The target is a DUF4279 domain-containing protein from Hahella.

Target sequence: MACIKTYSELRILSEVHPPDVISRMLKTEATEVLLRDPEALDEQTRLRHTWLWSTKGRLDSTNPLEHVSAVVDAVEYRGMALSVLRKTCSIEIYCYYLTNSRGGPKLTAEIIRKLGYLSIDISWDIDFHAGC

Starting nanobody binder, numbered sequentially: QVQLVESGGGLAKPGGSLRLSCVATGTTIRFNFLGWYRQAPGKDRELVAEIDSHGDTDYADSVKGRFTISRDDAKNAVYLQMSDLKSEDTAVYYCNIRLTFILPSEGGRNNYWGQGTRVTVSS

Folding the sequences together gives this model.
Amino acid sequence: MACIKTYSELRILSEVHPPDVISRMLKTEATEVLLRDPEALDEQTRLRHTWLWSTKGRLDSTNPLEHVSAVVDAVEYRGMALSVLRKTCSIEIYCYYLTNSRGGPKLTAEIIRKLGYLSIDISWDIDFHAGC
Amino acid sequence: QVQLVESGGGLAKPGGSLRLSCVATGTTIRFNFLGWYRQAPGKDRELVAEIDSHGDTDYADSVKGRFTISRDDAKNAVYLQMSDLKSEDTAVYYCNIRLTFILPSEGGRNNYWGQGTRVTVSS
């Protein structure tokens, strides 16, 4: 698998809960936050807080499974907190995957079951640099 | 609606410098990929520089060491500092944003482009 760069990021967009509350509920600190700001130039920031937990710069691996696993591990035992947050938040795992050849990321059945149990959607931003 | 407005293009001599600016409205740049592309006459549009939400950059080989992409999230802006300009840098330069969140009102569209700013390098 010719993965050049990859990372995974738990993204929580919150209408109600501020980021510090989200961190307490999940028992993990965000790697990045953006507070809702009604005066912001963009609609997303006007409407929602942003809470991110990212493996970028924190896990040195080109194996996408290791990045997804790190995100899952961070919240694996917080299913009840996620179910409460899901009522007023958008929750997803965003995965970046840069490659120079045919193929794609592989997830194990175990990780897929954990994502299903946690009810967390995963999306892939697959980027291709031709001629590498 | 997402809009990008470039500025800062113009005429430069070889070895000179220019700074391109791009201001976004209708979305935040903070979580998105930002890029500068260029299109010379008779050529395809090509990537010049890209910066992600965490500040990591990627450059075309032809501009490495001469150009620097940067972002200012408070101003919702992305910049391209162009130094040691060469005649082959002559092109129309386009600002690009690639959204990493799909907004319901955008219908799945995730790439937006500015109208371009012309850079001419000649002796």

Every structure and effect here comes from comparing computer-predicted complexes, not from measurement.

What happens to binding on changing the binder's glycine 26 to alanine, arginine 30 to serine and aspartate 52 to proline? Gly26 grazes target Leu41 and Asp42, Arg30 rests on target Leu34, and Asp52 salt-bridges target Lys56.

Prediction: It likely goes down, and no reliable pose emerges. Proline cannot keep the salt bridge, which may contribute.

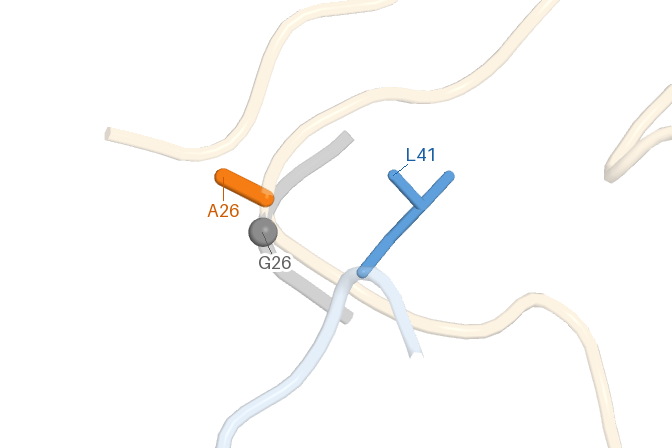
Glycine 26 to alanine near target Leu41, with the old side chain gray, the new orange and the target blue. Each close-up shows one of several predicted models, with close polar atoms joined by dashes; some don't hold up in repeat predictions, and the text doesn't count them.

How is affinity affected by threonine 28 to valine, aspartate 52 to serine, aspartate 56 to glutamate and aspartate 58 to tyrosine? Thr28 has a backbone hydrogen bond with target Asp42, Asp52 and Asp56 pair with target Lys56, and Asp58 brushes target His129.

Prediction: Affinity decreases, and the binder's placement is uncertain. Disturbing both partners of Lys56 is a plausible cause.

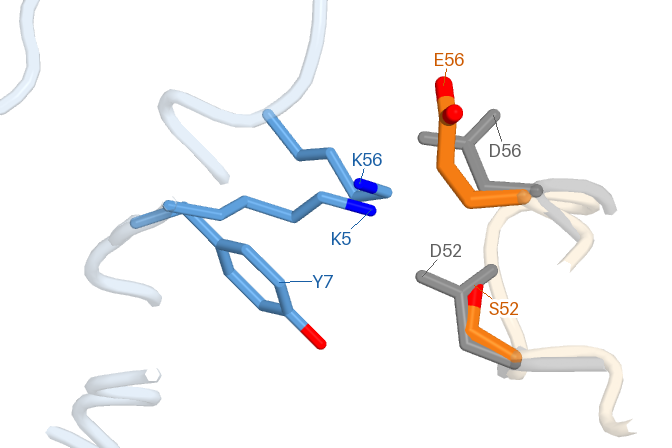
Aspartate 56 to glutamate and aspartate 52 to serine, overlaid on the earlier pose near target Lys56.

What do glycine 26 to serine, phenylalanine 31 to glutamate, arginine 98 to serine and leucine 103 to arginine do to the interaction? Phe31 lies against target Leu34, Thr50 and Leu52, and Arg98 salt-bridges target Asp125 and Asp127. Gly26 skims target Leu41 and Asp42, and Leu103 skims target Gln44.

Prediction: They loosen it, leaving no dependable pose. Putting a charge among leucines and removing the arginine's salt bridges could both hurt.

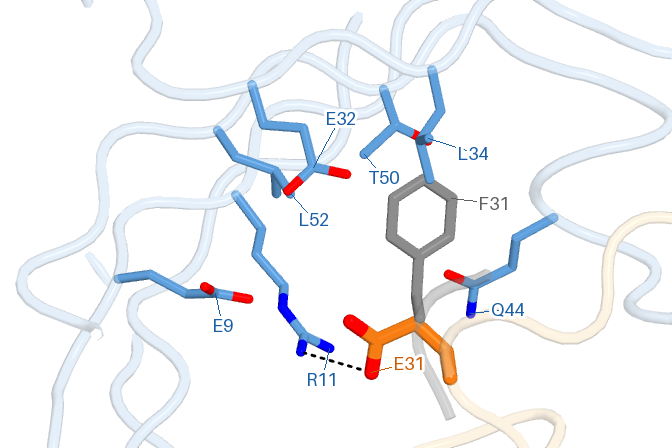
Phenylalanine 31 to glutamate beside target Leu34, Thr50 and Leu52.

Is there any binding benefit from phenylalanine 33 to tyrosine and phenylalanine 101 to serine? Phe33 meets target Tyr96, and Phe101 covers target Arg11 and Leu13.

Prediction: None; the pair is a liability, and docking is unresolved. Serine is probably too small to replace the ring at 101.

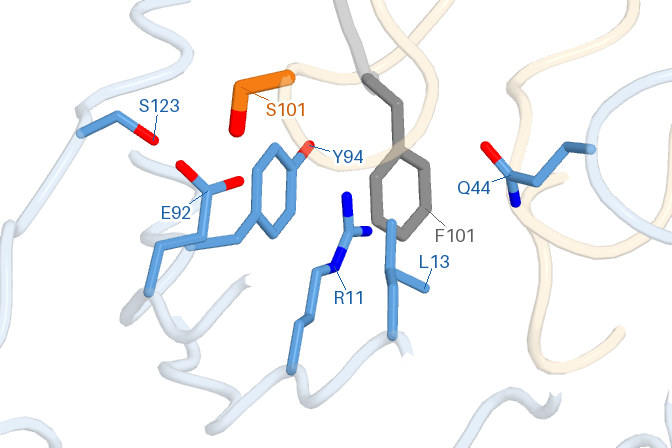
Phenylalanine 101 to serine, overlaid on the earlier pose near target Arg11 and Leu13.

Would threonine 28 to leucine and aspartate 56 to tyrosine strengthen the grip? The old residues contact target Asp42 and Lys56, respectively.

Prediction: No, the grip weakens, with no trustworthy pose. Losing a negative charge beside Lys56 may matter.

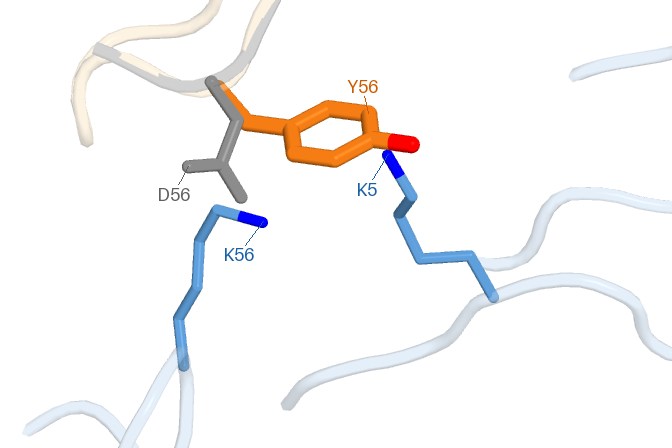
Aspartate 56 to tyrosine, overlaid on the earlier pose near target Lys5 and Lys56.

What happens to binding with threonine 28 to serine and threonine 57 to alanine? Thr28 leans on and hydrogen-bonds to target Asp42, while Thr57 has no lasting contact.

Prediction: It likely goes up, making this design the baseline. Ser28 still touches Asp42 but loses the backbone hydrogen bond, and Ala57 has no steady partner. The gain may arise elsewhere: binder Glu50 now hydrogen-bonds to target His129, and binder Asp58 salt-bridges target Lys5.

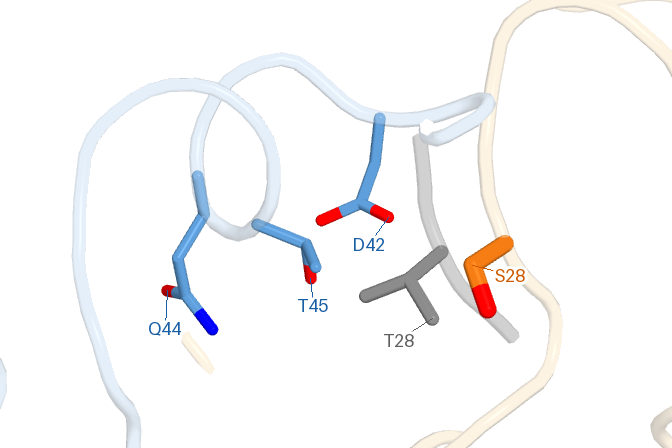
Threonine 28 to serine beside target Asp42.

How does affinity respond to phenylalanine 31 to leucine and histidine 54 to tyrosine? Phe31 sits against target Glu32, Leu34, Thr50 and Leu52, and His54 against target Lys56.

Prediction: Affinity increases, and both changes join the baseline. Tyr54 packs against target Tyr7 and Lys56 and hydrogen-bonds to target Glu9 and Ser54. Leu31 only grazes target Arg11, Thr50 and Leu52, so tyrosine's longer reach and hydroxyl are the likelier explanation.

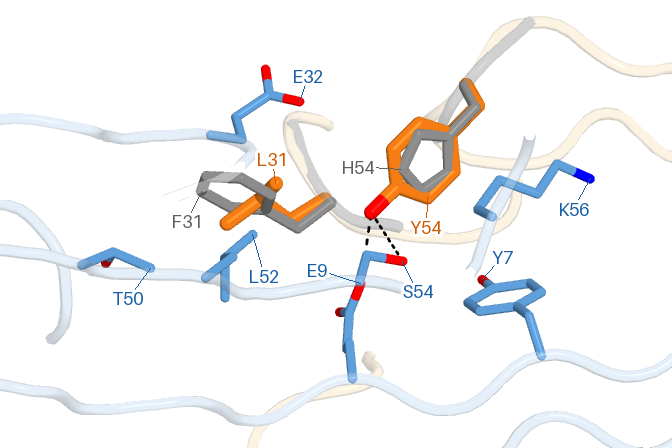
Histidine 54 to tyrosine and phenylalanine 31 to leucine, with target Tyr7, Glu9, Leu52 and Ser54.

What do threonine 27 to valine and serine 28 to isoleucine do to the interaction? Thr27 brushes target Leu41 and Asp42, and Ser28 rests on that aspartate.

Prediction: They loosen it. Val27 keeps the light contacts, and Ile28 reaches target Thr45 as well as Asp42. Trading hydroxyls for hydrocarbon beside a charged residue may outweigh the added packing.

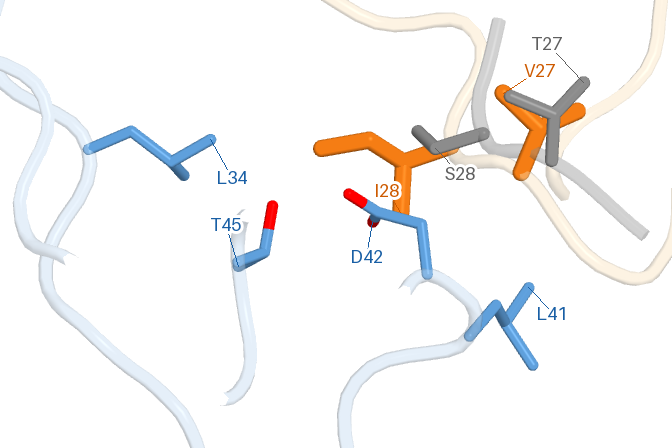
Serine 28 to isoleucine and threonine 27 to valine near target Leu41, Asp42 and Thr45.

Does binding benefit from glycine 26 to leucine, phenylalanine 33 to leucine and alanine 57 to lysine? Phe33 presses on target Tyr96, while Gly26 and Ala57 skim target Leu41 and Lys5, respectively.

Prediction: No, it suffers. Leu26 adds no contact, Lys57 has no steady partner, and Leu33 leaves Tyr96, just brushing target Asp127. The lost aromatic packing is a likely cost.

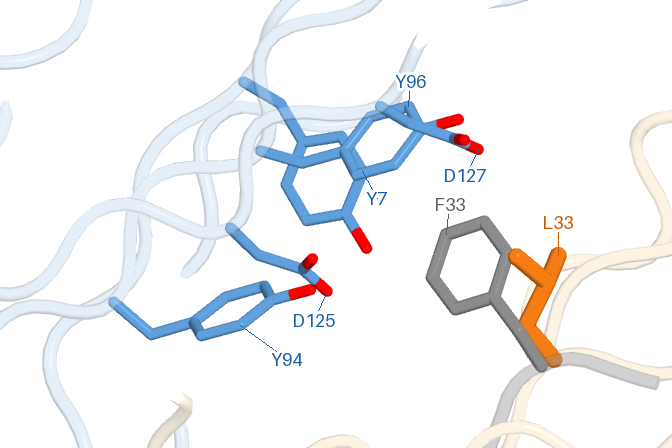
Phenylalanine 33 to leucine near target Tyr96 and Asp127.

Would tyrosine 54 to glutamine and arginine 98 to tyrosine strengthen the grip? Tyr54 engages target Tyr7, Glu9, Ser54 and Lys56, and Arg98 pairs with target Asp125 and Asp127.

Prediction: No, it weakens greatly, and no convincing pose remains. Losing the ring at 54 and the charge at 98 probably undermines separate anchors.

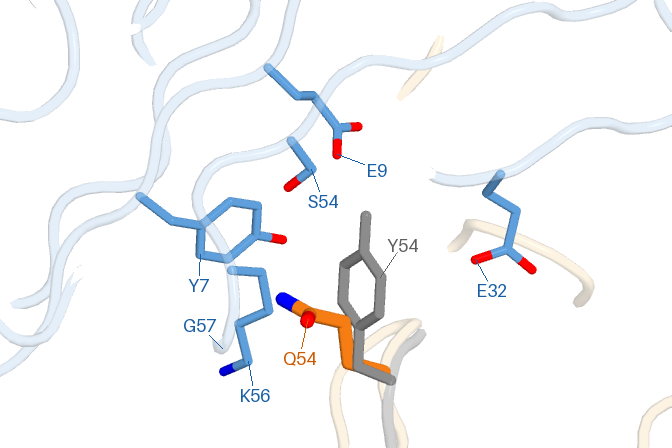
Tyrosine 54 to glutamine, overlaid on the earlier pose near target Tyr7, Glu9 and Lys56.

What happens to binding with serine 28 to tyrosine, phenylalanine 33 to lysine, glutamate 50 to threonine and aspartate 56 to glutamine? Ser28, Phe33 and Asp56 contact target Asp42, Tyr96 and Lys56, respectively. Glu50 hydrogen-bonds to target His129 but lies near the like-charged target Asp127.

Prediction: It likely drops sharply, and the binder shifts. Tyr28 reaches target Leu34, Leu35 and Thr45, Lys33 pairs with target Asp125, Gln56 meets target Lys5 and Leu98, and Thr50 loses contact. These new contacts apparently cannot offset the losses, which include binder Asp52's bridge to target Lys56 and binder Tyr54's bond to target Glu9.

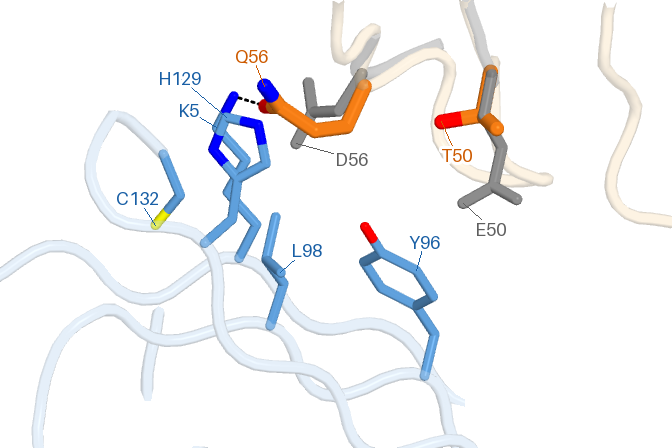
Aspartate 56 to glutamine and glutamate 50 to threonine near target Lys5 and His129, with the old binder overlaid on the new pose.

How is affinity affected by glutamate 50 to valine, aspartate 58 to tyrosine and tyrosine 59 to arginine? Glu50 bonds to target His129, Asp58 salt-bridges target Lys5, and Tyr59 has no stable partner.

Prediction: Affinity decreases. Val50 merely grazes His129, Tyr58 lies against target His129 and Cys132, and Arg59 makes no lasting contact. The new packing may be a poor exchange for the polar interactions.

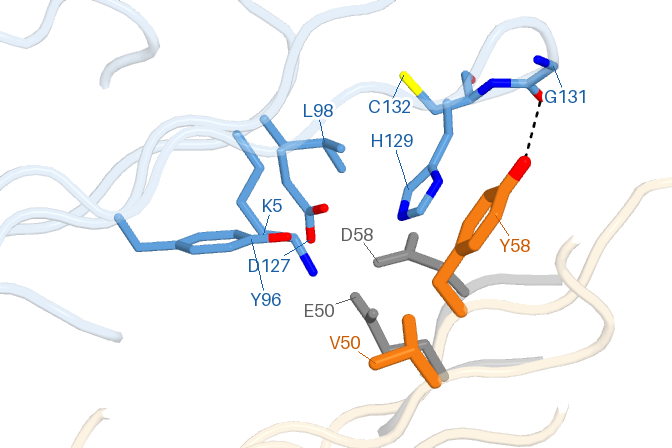
Aspartate 58 to tyrosine and glutamate 50 to valine near target Lys5, His129 and Cys132.

What do arginine 30 to asparagine and glutamate 50 to leucine do to the interaction? Arg30 rests on target Leu34, and Glu50 sits by target Asp127 and His129.

Prediction: Nothing notable; the interaction holds, and the baseline stays. Asn30 brushes Leu34, Leu50 skims target Tyr96 and Asp127, and binder Leu31 settles against target Leu34 and Leu52. Relief of charge repulsion may balance the lost hydrogen bond.

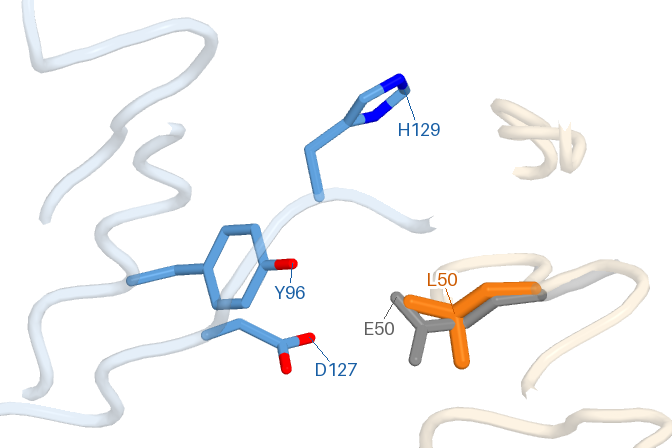
Glutamate 50 to leucine near target Tyr96, Asp127 and His129.

Is anything gained from threonine 27 to isoleucine, phenylalanine 33 to leucine and arginine 98 to glycine? Thr27 grazes target Leu41 and Asp42, Phe33 meets target Tyr96, and Arg98 bridges target Asp125 and Asp127.

Prediction: No, they are a serious liability. Ile27 and Gly98 lose contact, and Leu33 only skims Tyr96 and Asp127. The earlier design with Leu33 suffered less, which suggests the missing arginine matters.

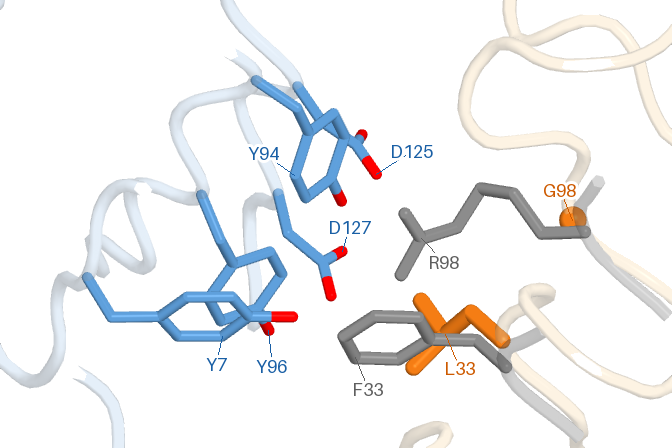
Phenylalanine 33 to leucine and arginine 98 to glycine near target Tyr96, Asp125 and Asp127.

Would aspartate 56 to glutamine, arginine 98 to threonine and serine 105 to arginine strengthen the grip? Asp56 pairs with target Lys56, Arg98 with target Asp125 and Asp127, and Ser105 has no steady partner.

Prediction: No, it weakens severely, and the pose is undetermined. Neutral residues cannot sustain these salt bridges, and an arginine at 105 apparently does not compensate.

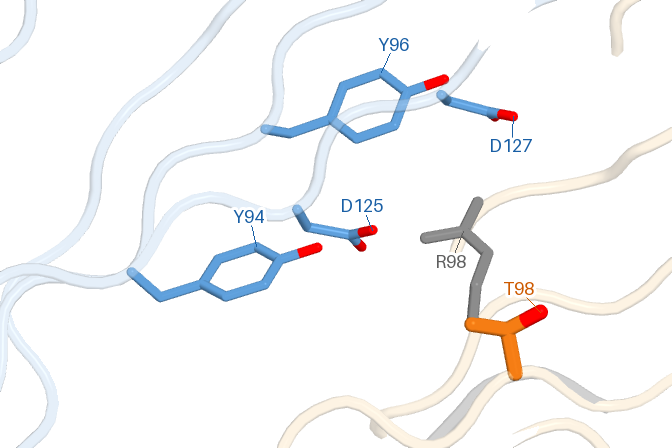
Arginine 98 to threonine, overlaid on the earlier pose near target Asp125 and Asp127.

What happens to binding with serine 28 to threonine, leucine 31 to methionine and isoleucine 102 to proline? Ser28 rests on target Asp42. Leu31 lightly touches target Arg11, Thr50 and Leu52, and Ile102 grazes target Glu92.

Prediction: It likely goes up, and this design becomes the baseline. Thr28 stays on Asp42, Met31 nestles against target Leu34 and Leu52, and Pro102 meets target Gln44. Binder Leu103 also settles onto target Ser123 and Asp125. Flexible methionine may fit the leucine patch better, while proline may steady CDR3.

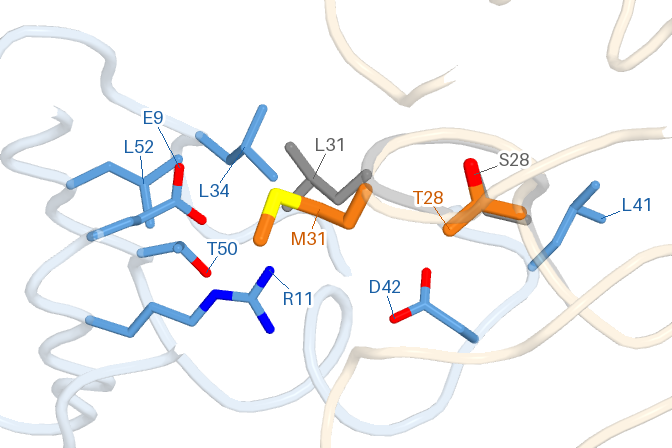
Leucine 31 to methionine and serine 28 to threonine near target Leu34, Asp42 and Leu52.

How does affinity respond to arginine 30 to lysine, tyrosine 59 to methionine, leucine 99 to threonine and glutamate 106 to asparagine? Only Arg30 has a steady contact, with target Leu34.

Prediction: Affinity increases, and all four changes are kept. Lys30 just grazes Leu34, Met59 brushes target His129 and Ala130, and the others remain without partners, so the effect may be indirect. Binder Gly26 gains a backbone hydrogen bond with target Leu41, binder Thr27 bonds to target Asp42, and binder Met31 reaches target Glu32. Meanwhile, binder Thr28 leaves Asp42, and binder Leu47 and Glu50 lose their hold on His129.

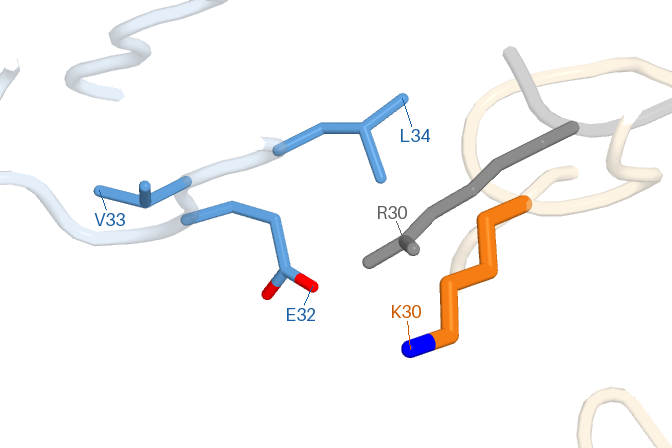
Arginine 30 to lysine near target Glu32, Val33 and Leu34.

That design is the best overall, with a confidently modelled interface and far better predicted binding than the start.

Final sequence: QVQLVESGGGLAKPGGSLRLSCVATGTTIKMNFLGWYRQAPGKDRELVAEIDSYGDADMADSVKGRFTISRDDAKNAVYLQMSDLKSEDTAVYYCNIRTTFPLPSNGGRNNYWGQGTRVTVSS

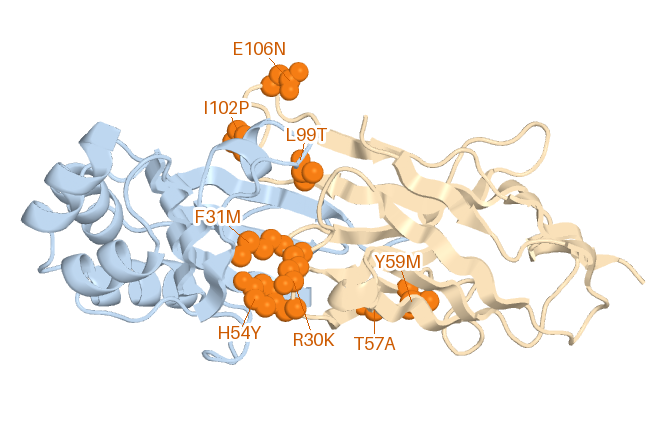
The final complex, target pale blue and binder pale orange, with side chains that differ from the start as orange spheres.

What does this target want from a binder?

The predictions favor complementary charges: Arg98 facing target Asp125 and Asp127, supported by Arg109, and Asp52 and Asp56 facing target Lys56. They favor Tyr54, whose ring and hydroxyl engage target Tyr7, Glu9, Ser54 and Lys56. Nonpolar packing comes from Met31 on target Leu34 and Leu52, Phe33 on target Tyr96, Phe101 on target Arg11 and Leu13, and Leu103 on target Tyr94. Small or polar residues supply hydrogen bonds: Gly26 to target Leu41, Thr27 to target Asp42, Thr100 to target Arg11, and Asp58 and Asp61 to target His129.

The predictions argue against removing the charges at 52, 56 or 98, replacing the phenylalanines at 33 or 101, or placing hydrophobic residues at 27 and 28. Positions 30 and 50 look more tolerant. Because every design combines changes, each single-position preference remains an inference.